Substitutions in a nanobody against an AP2/ERF family transcription factor

The target is an AP2/ERF family transcription factor from Enterobacterales, possibly a single domain of the full protein.

Target sequence: MRNSISLIELKRLLHYDHDTGVFTRKISWKNTHPVGSIVGVVDRDGYLKAVVKGKTYLLHRLAWFYVHGSWPVGTIDHIDLDKQNNKIANLRDISFSCNLRNRKKRKNNKSGYKGVCWSNKGAGWRASICVNKKITYLGTFANKEDAALAYDRAAILLHGEYARLNFAGERGHENA

The binder is a 112-residue nanobody (VHH), starting from this sequence: EVQLVESGGGLVQAGGSLRLSCVASGITLKDNNLAWYRQPPGNERDWVATILLKYTSYADSVKGRFTVSRDNAKNTLYLQMNSLEPEDTATYYCWDYNYDIWGQGTLVTVSS

Here is the predicted structure of the unmutated complex.
């Protein structure tokens, strides 16, 4: 578990409404954040976020934690693609977050392809994919495009209709 | 240059209604976390209502009597106040949480 707010503390400070997806304060903070006020602001990427006890949280992740009692294993996805709809029924934990979200968090990933990064030890482009919450090695390739194809083949077999491929493929599917 | 300007306050009899407006300039209210506060004479500012996107929340003392709303085309936040009581007498302020900016206030006086 990361150094983050405890569930007890989160539920002491905030109330989460399952039917609206909205957080409201249970404890006032200064005279500008009173009990009952709505928590959050829309960020530049369209997500709702808030500062809670000095740390910034994405509200869809807080909603998951609030309801399930544990942090999501992977990236939380909005089923209806509305980044501001944080109803728990609209959230899913994509265990295969090794794709887009992990690439963003790994700022030095220079391949430009999902699941592909340079490996100094392997002296080549390593392809990997998340299987059952574990990173699975797919091979090391001289060309990053070959590594990206290996990822795409594994993604199709593993993710089916949710597969998001490096090369625009008819087997890829984006949920609405 | 960023400004919030409240209007619509005044003297009203108990049981009456008023609609307050808060017009923004220099910013767009559409996606912002917005609130109404009020400061009764000699007291601290109290929260009244919040609106974020389509969601609203109200202080217990005003639930069922007050309605917060926003007109994005007019870049204006509203507070519809019905069934007013003398304890609703206060200076009413709008607040944009995103920019931490307050209006100058509009006085509402509710007489018995």
């Amino acid at each position: 578990m990361r150094n983050s707010i405890s569930l007890i503390e989160l539920k002491r400070l905030l109330h989460y409404d399952h039917d609206t997806g909205v957080f409201t304060r249970k404890i006032s903070w200064k005279n500008t954040h009173p009990v009952g006020s709505i928590v959050g602001v829309v960020d530049r990427d369209g997500y709702l976020k808030a500062v809670v006890k000095g740390k910034t949280y994405l509200l869809h992740r807080l909603a998951w934690f609030y309801v399930h009692g544990s942090w999501p294993v992977g990236t939380i996805d909005h089923i209806d693609l509305d980044k501001q709809n944080n109803k728990i029924a609209n959230l899913r934990d994509i265990s295969f977050s090794c794709n887009l979200r992990n690439r963003k968090k790994r700022k030095n990933n220079k391949s430009g392809y999902k699941g592909v990064c340079w490996s100094n030890k392997g002296a080549g482009w390593r392809a990997s994919i998340c299987v059952n919450k574990k990173i699975t090695y797919l091979g090391t390739f001289a060309n990053k495009e070959d590594a990206a194809l290996a990822y795409d083949r594994a993604a199709i077999l593993l993710h089916g209709e949710y597969a998001r491929l490096n090369f625009a493929g008819e087997r890829g599917h984006e949920n609405a | 240059e960023v400004q919030l300007v409240e209007s619509g306050g005044g003297l009203v009899q108990a049981g009456g209604s008023l609609r307050l407006s808060c017009v923004a300039s220099g910013i767009t209210l559409k996606d912002n976390n917005l609130a109404w506060y009020r400061q009764p004479p000699g007291n601290e500012r109290d929260w009244v209502a919040t609106i974020l996107l389509k969601y609203t929340s109200y202080a217990d003392s005003v639930k069922g009597r007050f309605t917060v709303s926003r007109d994005n085309a007019k870049n204006t936040l509203y507070l519809q106040m019905n069934s007013l009581e003398p304890e609703d007498t206060a200076t009413y302020y709008c607040w944009d949480y995103n920019y931490d900016i307050w209006g100058q206030g509009t006085l509402v006086t509710v007489s018995s």

Numbering is sequential along each chain and follows no antibody scheme. The site centers on the target loop from N31 to G40, with neighboring strand residues such as V22, R25, V42 and L48, and with T20 and Q84 from other loops. It offers aliphatic side chains, exposed backbone and several polar groups.

In the starting design, binder N33, Y37, Y55 and S57 form hydrogen bonds to the target backbone. Around them, binder W47, T50, L52, L53 and the CDR3 residues supply much of the packing. All structures described here are computed, and every gain, loss or lack of change in affinity is likewise an estimate rather than a measurement.

1. The first round combines Y55→I, S57→N and Y97→S, and predicted affinity is far lower. In the starting design, CDR2 residue Y55 contacts target T20 and V22, S57 hydrogen-bonds to the backbone of target G36, and CDR3 residue Y97 rests against target H33 and V41. The variant has no reliable modelled pose. Losing two aromatic rings may cost considerable packing, but the three effects cannot be separated.

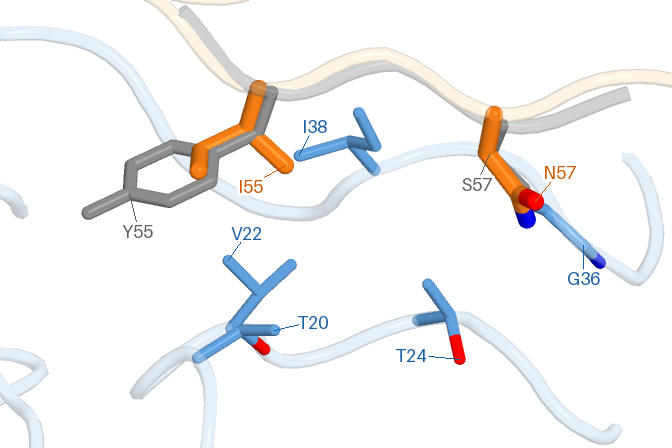
Y55→I and S57→N near target T20, V22, G36 and I38, with old side chains in gray, new ones in orange and target residues in blue. Dashes in these pictures mark polar contacts in a single prediction; only those that persist from model to model count as bonds in the text.

2. L53→F in CDR2 has a large negative predicted effect. The leucine fits against target L48 and Q84, whereas the phenylalanine variant cannot be placed with confidence. A larger, rigid ring may fit this spot poorly even though it is also hydrophobic.

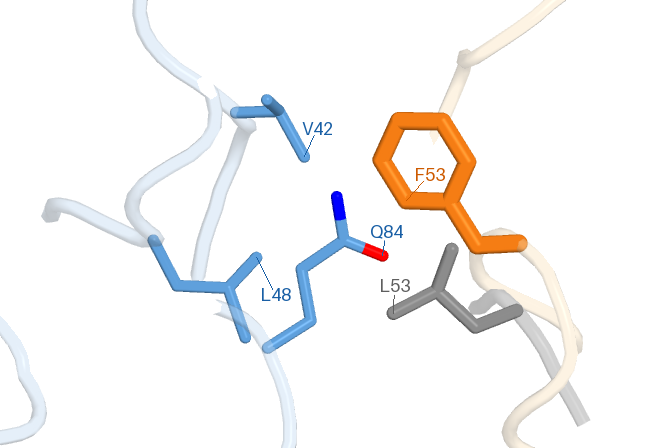
L53→F beside target V42, L48 and Q84.

3. Y55→V alone is expected to hurt badly. Tyrosine packs against target T20 and V22 and hydrogen-bonds to the T20 backbone. Valine is much shorter and probably cannot span the same surface, although the variant's pose is too uncertain to show this.

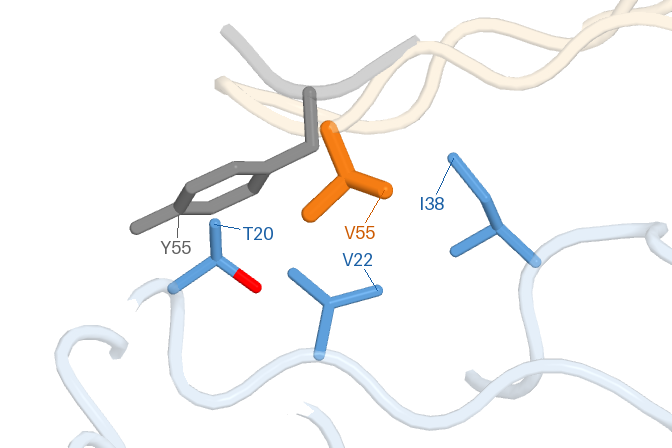
Y55→V laid onto the earlier design's pose, with target T20, V22 and I38.

4. With Y55→L, predicted affinity is lower than for the starting design. The penalty is smaller than with valine, perhaps because leucine reaches farther toward target V22 and replaces more of the ring's nonpolar surface. No dependable pose emerges to support that reading.

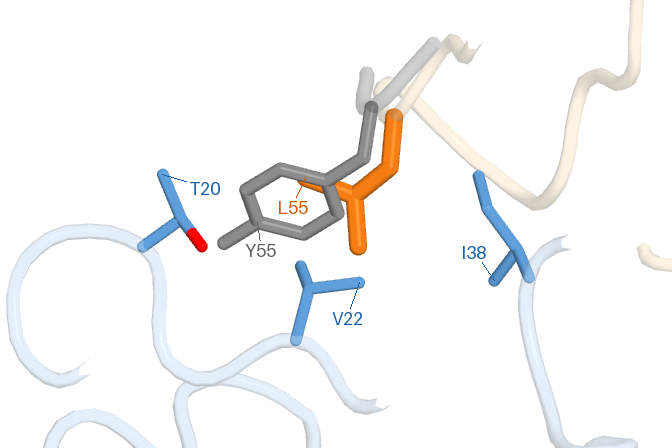
Y55→L next to target T20, V22 and I38.

5. The predicted effect of Y55→R is strongly negative. The tyrosine contacts with target T20 and V22 give way to an uncertain arrangement. Arginine has length and hydrogen-bond donors, but a flexible, charged chain seems a poor substitute for a flat ring beside a valine.

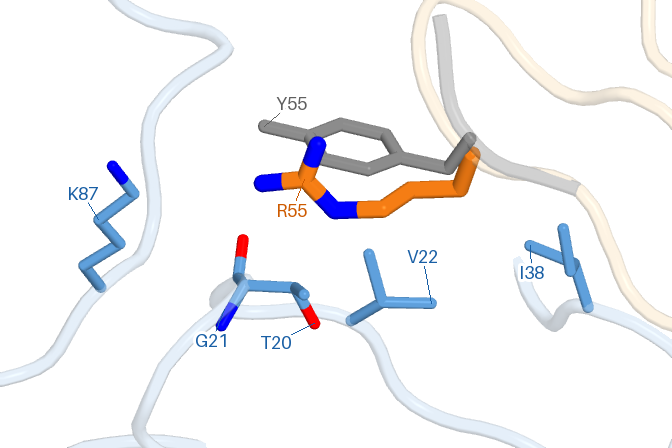
Y55→R superimposed on the earlier pose, among target T20, G21, V22, I38 and K87.

6. Together, L53→Y, Y55→G and Y97→F give much lower predicted affinity. The original residues touch three parts of the target, around L48, V22 and H33, and the new contacts cannot be assigned. A ring at binder position 53 and the loss of one at 55 both resemble earlier unfavorable changes, so the round says little about F97. The starting design remains the best design so far.

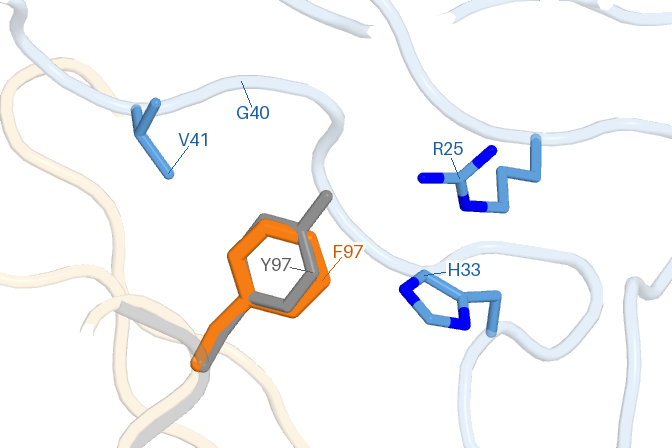
Y97→F laid onto the earlier pose, with target R25, H33, G40 and V41.

7. D31→N in CDR1 is expected to help. Both side chains pack against target V42, so the contact itself does not explain the gain. One plausible reason is that a neutral amide is easier than a carboxylate to shield from water beside a nonpolar residue. N31 is carried forward.

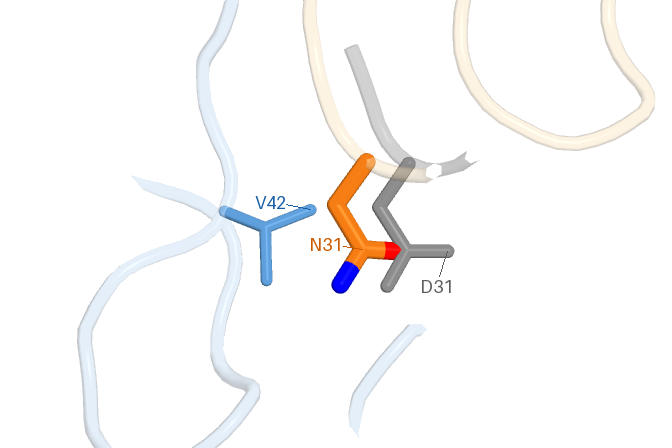
D31→N beside target V42.

8. W95→Y in CDR3 leaves predicted affinity lower than that of the N31 design. Either ring contacts target T32. Elsewhere, binder Y97 loses its packing against target V41 and gains packing and a backbone hydrogen bond at T32, while binder Y55 recovers a bond to the target T20 backbone that the N31 design lacks. The lost V41 contact or the smaller ring may outweigh these additions. W95 stays.

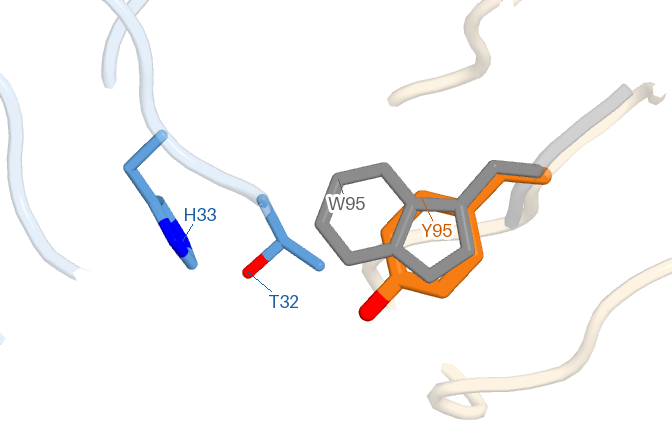
W95→Y with target T32 and H33.

9. S57→T in CDR2 has a negative predicted effect. Threonine keeps both of the serine's interactions, the hydrogen bond to the target G36 backbone and the packing against I38. The contacts do not reveal why the extra methyl group is unfavorable here.

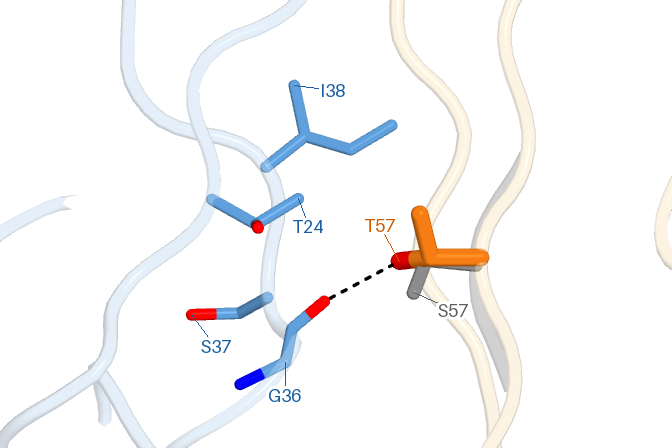
S57→T near target T24, G36, S37 and I38.

10. For N98→R in CDR3, predicted affinity is far lower. Asparagine lies against target V41, and with arginine the complex has no trustworthy pose. A long, positively charged side chain may be hard to accommodate in this version of CDR3, which has tyrosine at position 97.

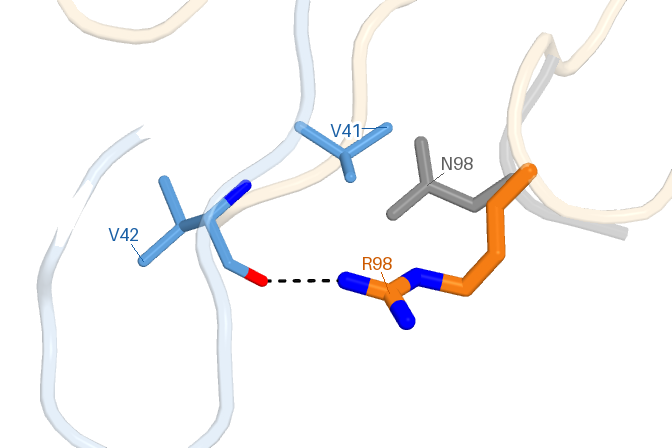
N98→R alongside target V41 and V42.

11. The combination of K54→R, S57→T and W95→Y is expected to hurt substantially. Binder K54 has no steady target contact, whereas R54 forms a salt bridge with target D82. Binder T57 and Y95 keep their predecessors' contacts, but each is unfavorable alone on this background. The new charge pair does not rescue the combination, and its own contribution is unknown. The N31 design is still the best design so far.

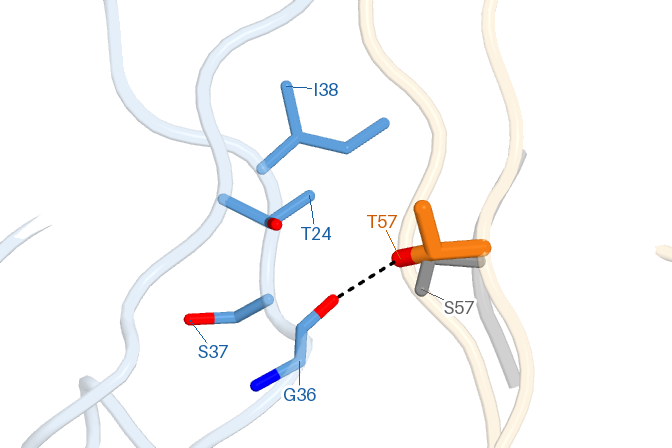
S57→T with target T24, G36, S37 and I38 around it.

12. The combination of T28→I, Y97→E and N98→R gives higher predicted affinity. Where binder Y97 packed against target H33 and V41, E97 forms a salt bridge with target R25 and both hydrogen-bonds to and packs against H33. Binder position 98 trades its V41 contact for a glancing one with target V42, and position 28 has no steady contact before or after.

The match between the carboxylate and target R25 and H33 is the likeliest explanation, though no variant isolates it. E97 might also offset the charge of neighboring R98, which was unfavorable alone. All three substitutions are carried forward.

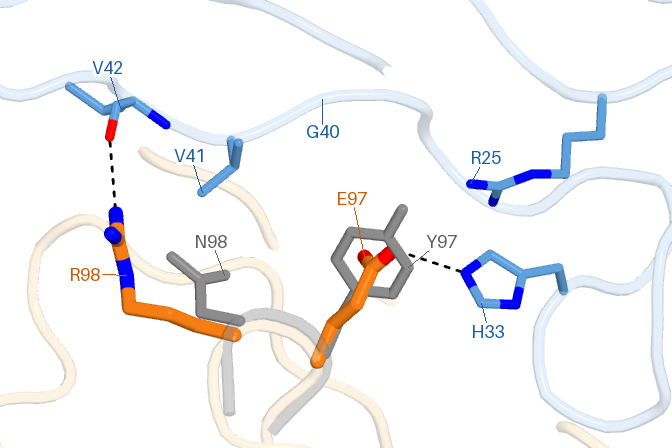
Y97→E and N98→R among target R25, H33, G40, V41 and V42.

13. W95→Y is tried on this new background, and the predicted effect is positive. Tyrosine packs against target T32 as tryptophan did, while binder Y37 loses its packing with T32 and binder E97 its packing with target H33. These contacts do not account for the gain. The contrast with round 8 suggests that the neighbors matter, since there is no longer a Y97 to be drawn away from target V41. Y95 joins the best design so far.

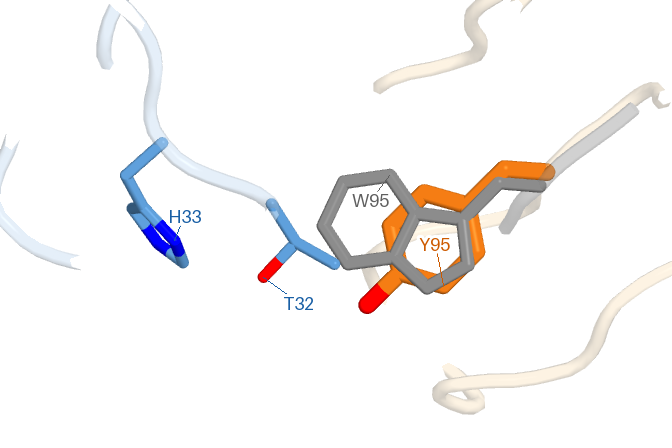
W95→Y beside target T32 and H33.

14. With L53→Q, predicted affinity is lower. In the current design, leucine touches target V42, L48 and Q84, and glutamine keeps only V42 and Q84. A polar amide probably suits the nonpolar L48 less well. Together with round 2, this points to a need for both aliphatic character and a suitable shape.

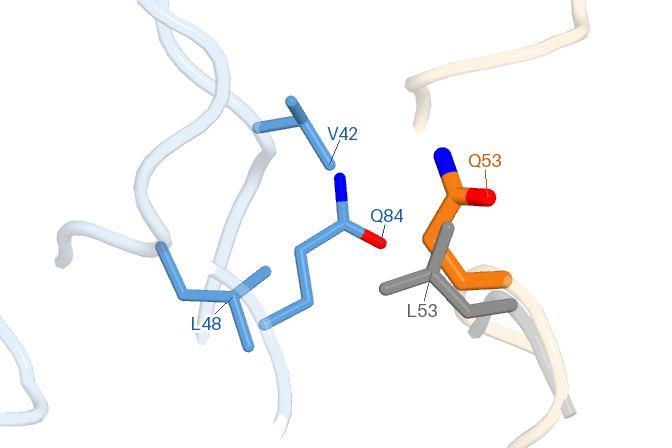
L53→Q near target V42, L48 and Q84.

15. L52→M in CDR2 is expected to hurt severely. Leucine sits against target I38, G40 and L48, bridging the central loop and a strand, while the methionine variant has no well-defined placement. Both residues are hydrophobic, so the branched, less flexible shape of leucine may be what counts.

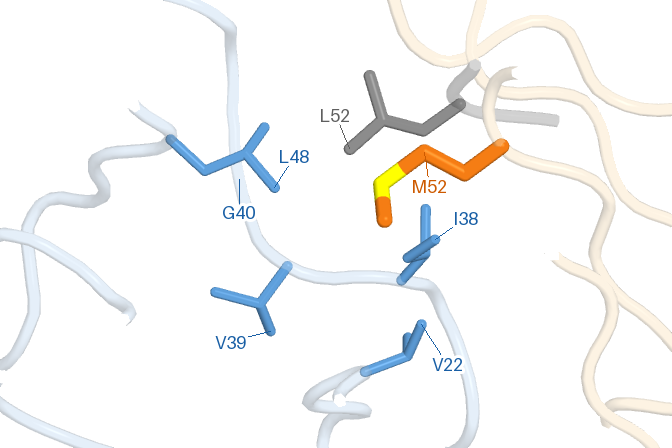
L52→M among target V22, I38, V39, G40 and L48.

16. Combining N33→L, S57→T and Y95→G has a large negative predicted effect. Binder N33 in CDR1 hydrogen-bonds to the backbone of target I38 and G40, which a leucine side chain cannot do, and glycine removes the ring that meets target T32. Either loss could matter, but the pose is unreliable and the substitutions are not separated.

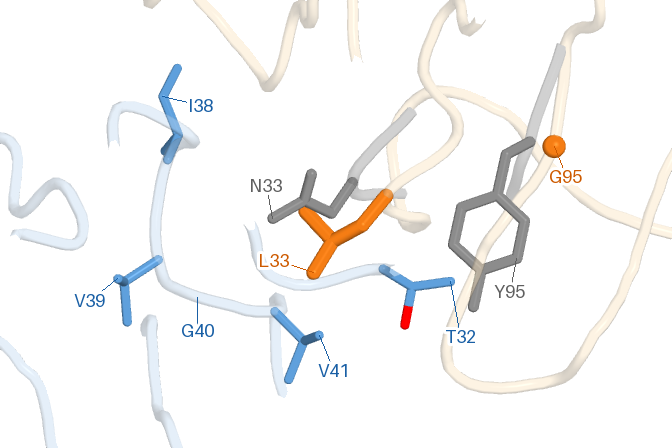
N33→L and Y95→G overlaid on the earlier pose, with target T32, I38, V39, G40 and V41.

17. S57→T alone leaves predicted affinity essentially unchanged. As in round 9, the hydrogen bond to the target G36 backbone and the packing against I38 persist. The methyl group appears tolerated on this background but brings no advantage, and S57 is retained.

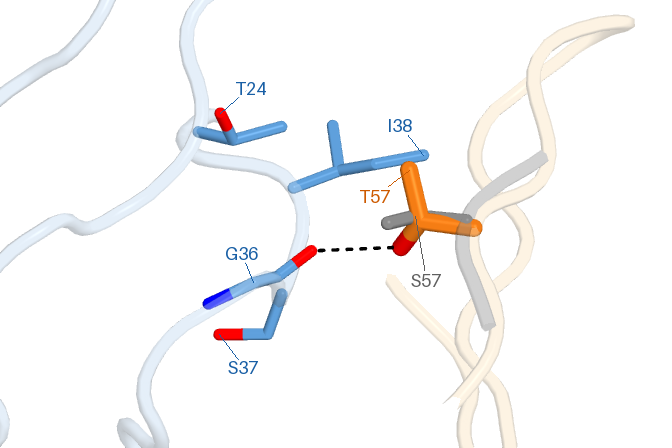
S57→T beside target T24, G36, S37 and I38.

The best design overall comes from round 13 and carries T28→I, D31→N, W95→Y, Y97→E and N98→R. Its predicted affinity is far higher than that of the starting design, and its interface is modelled with confidence.

Final sequence: EVQLVESGGGLVQAGGSLRLSCVASGIILKNNNLAWYRQPPGNERDWVATILLKYTSYADSVKGRFTVSRDNAKNTLYLQMNSLEPEDTATYYCYDERYDIWGQGTLVTVSS

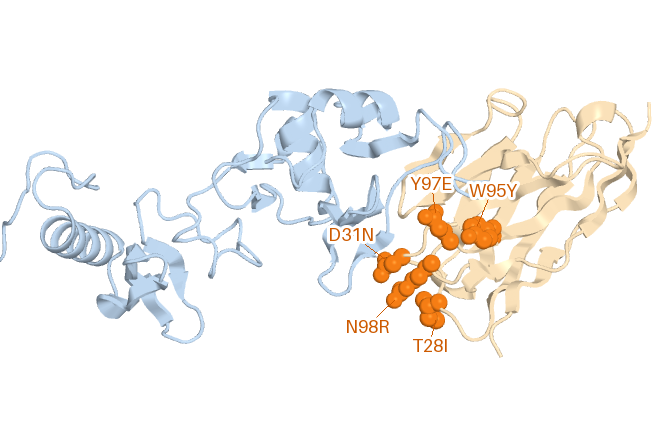
The whole final complex, with the target in pale blue, the binder in pale orange and the side chains that differ from the start as orange spheres.

The predictions favor a binder that holds the backbone of the target's central loop with polar side chains: N33 to target I38 and G40, Y37 to target T32, and S57 to target G36. Binder W47, T50 and W102 pack along the same loop, although they, like Y37, are never varied. In CDR2, the favored residues are leucines at 52 and 53, against the nonpolar patch of target I38, V42 and L48, and tyrosine at 55, against target V22. The final Y55 lacks its initial hydrogen bond, which suggests that the ring's packing is its more lasting role.

Elsewhere, the predictions favor a neutral amide at binder position 31 beside target V42. They also favor E97 facing target R25 and H33, tested only together with I28 and R98. With that set in place, tyrosine is preferred to tryptophan at 95, while without it both Y95 and R98 are expected to hurt.

The changes to avoid, by these predictions, are replacing the Y55 ring with an aliphatic or charged side chain, putting an aromatic or polar residue at 53, and exchanging L52 even for methionine. Threonine at 57 is neutral at best. An added hydrogen bond or salt bridge does not guarantee higher predicted affinity, so each substitution is best judged alongside its neighbors.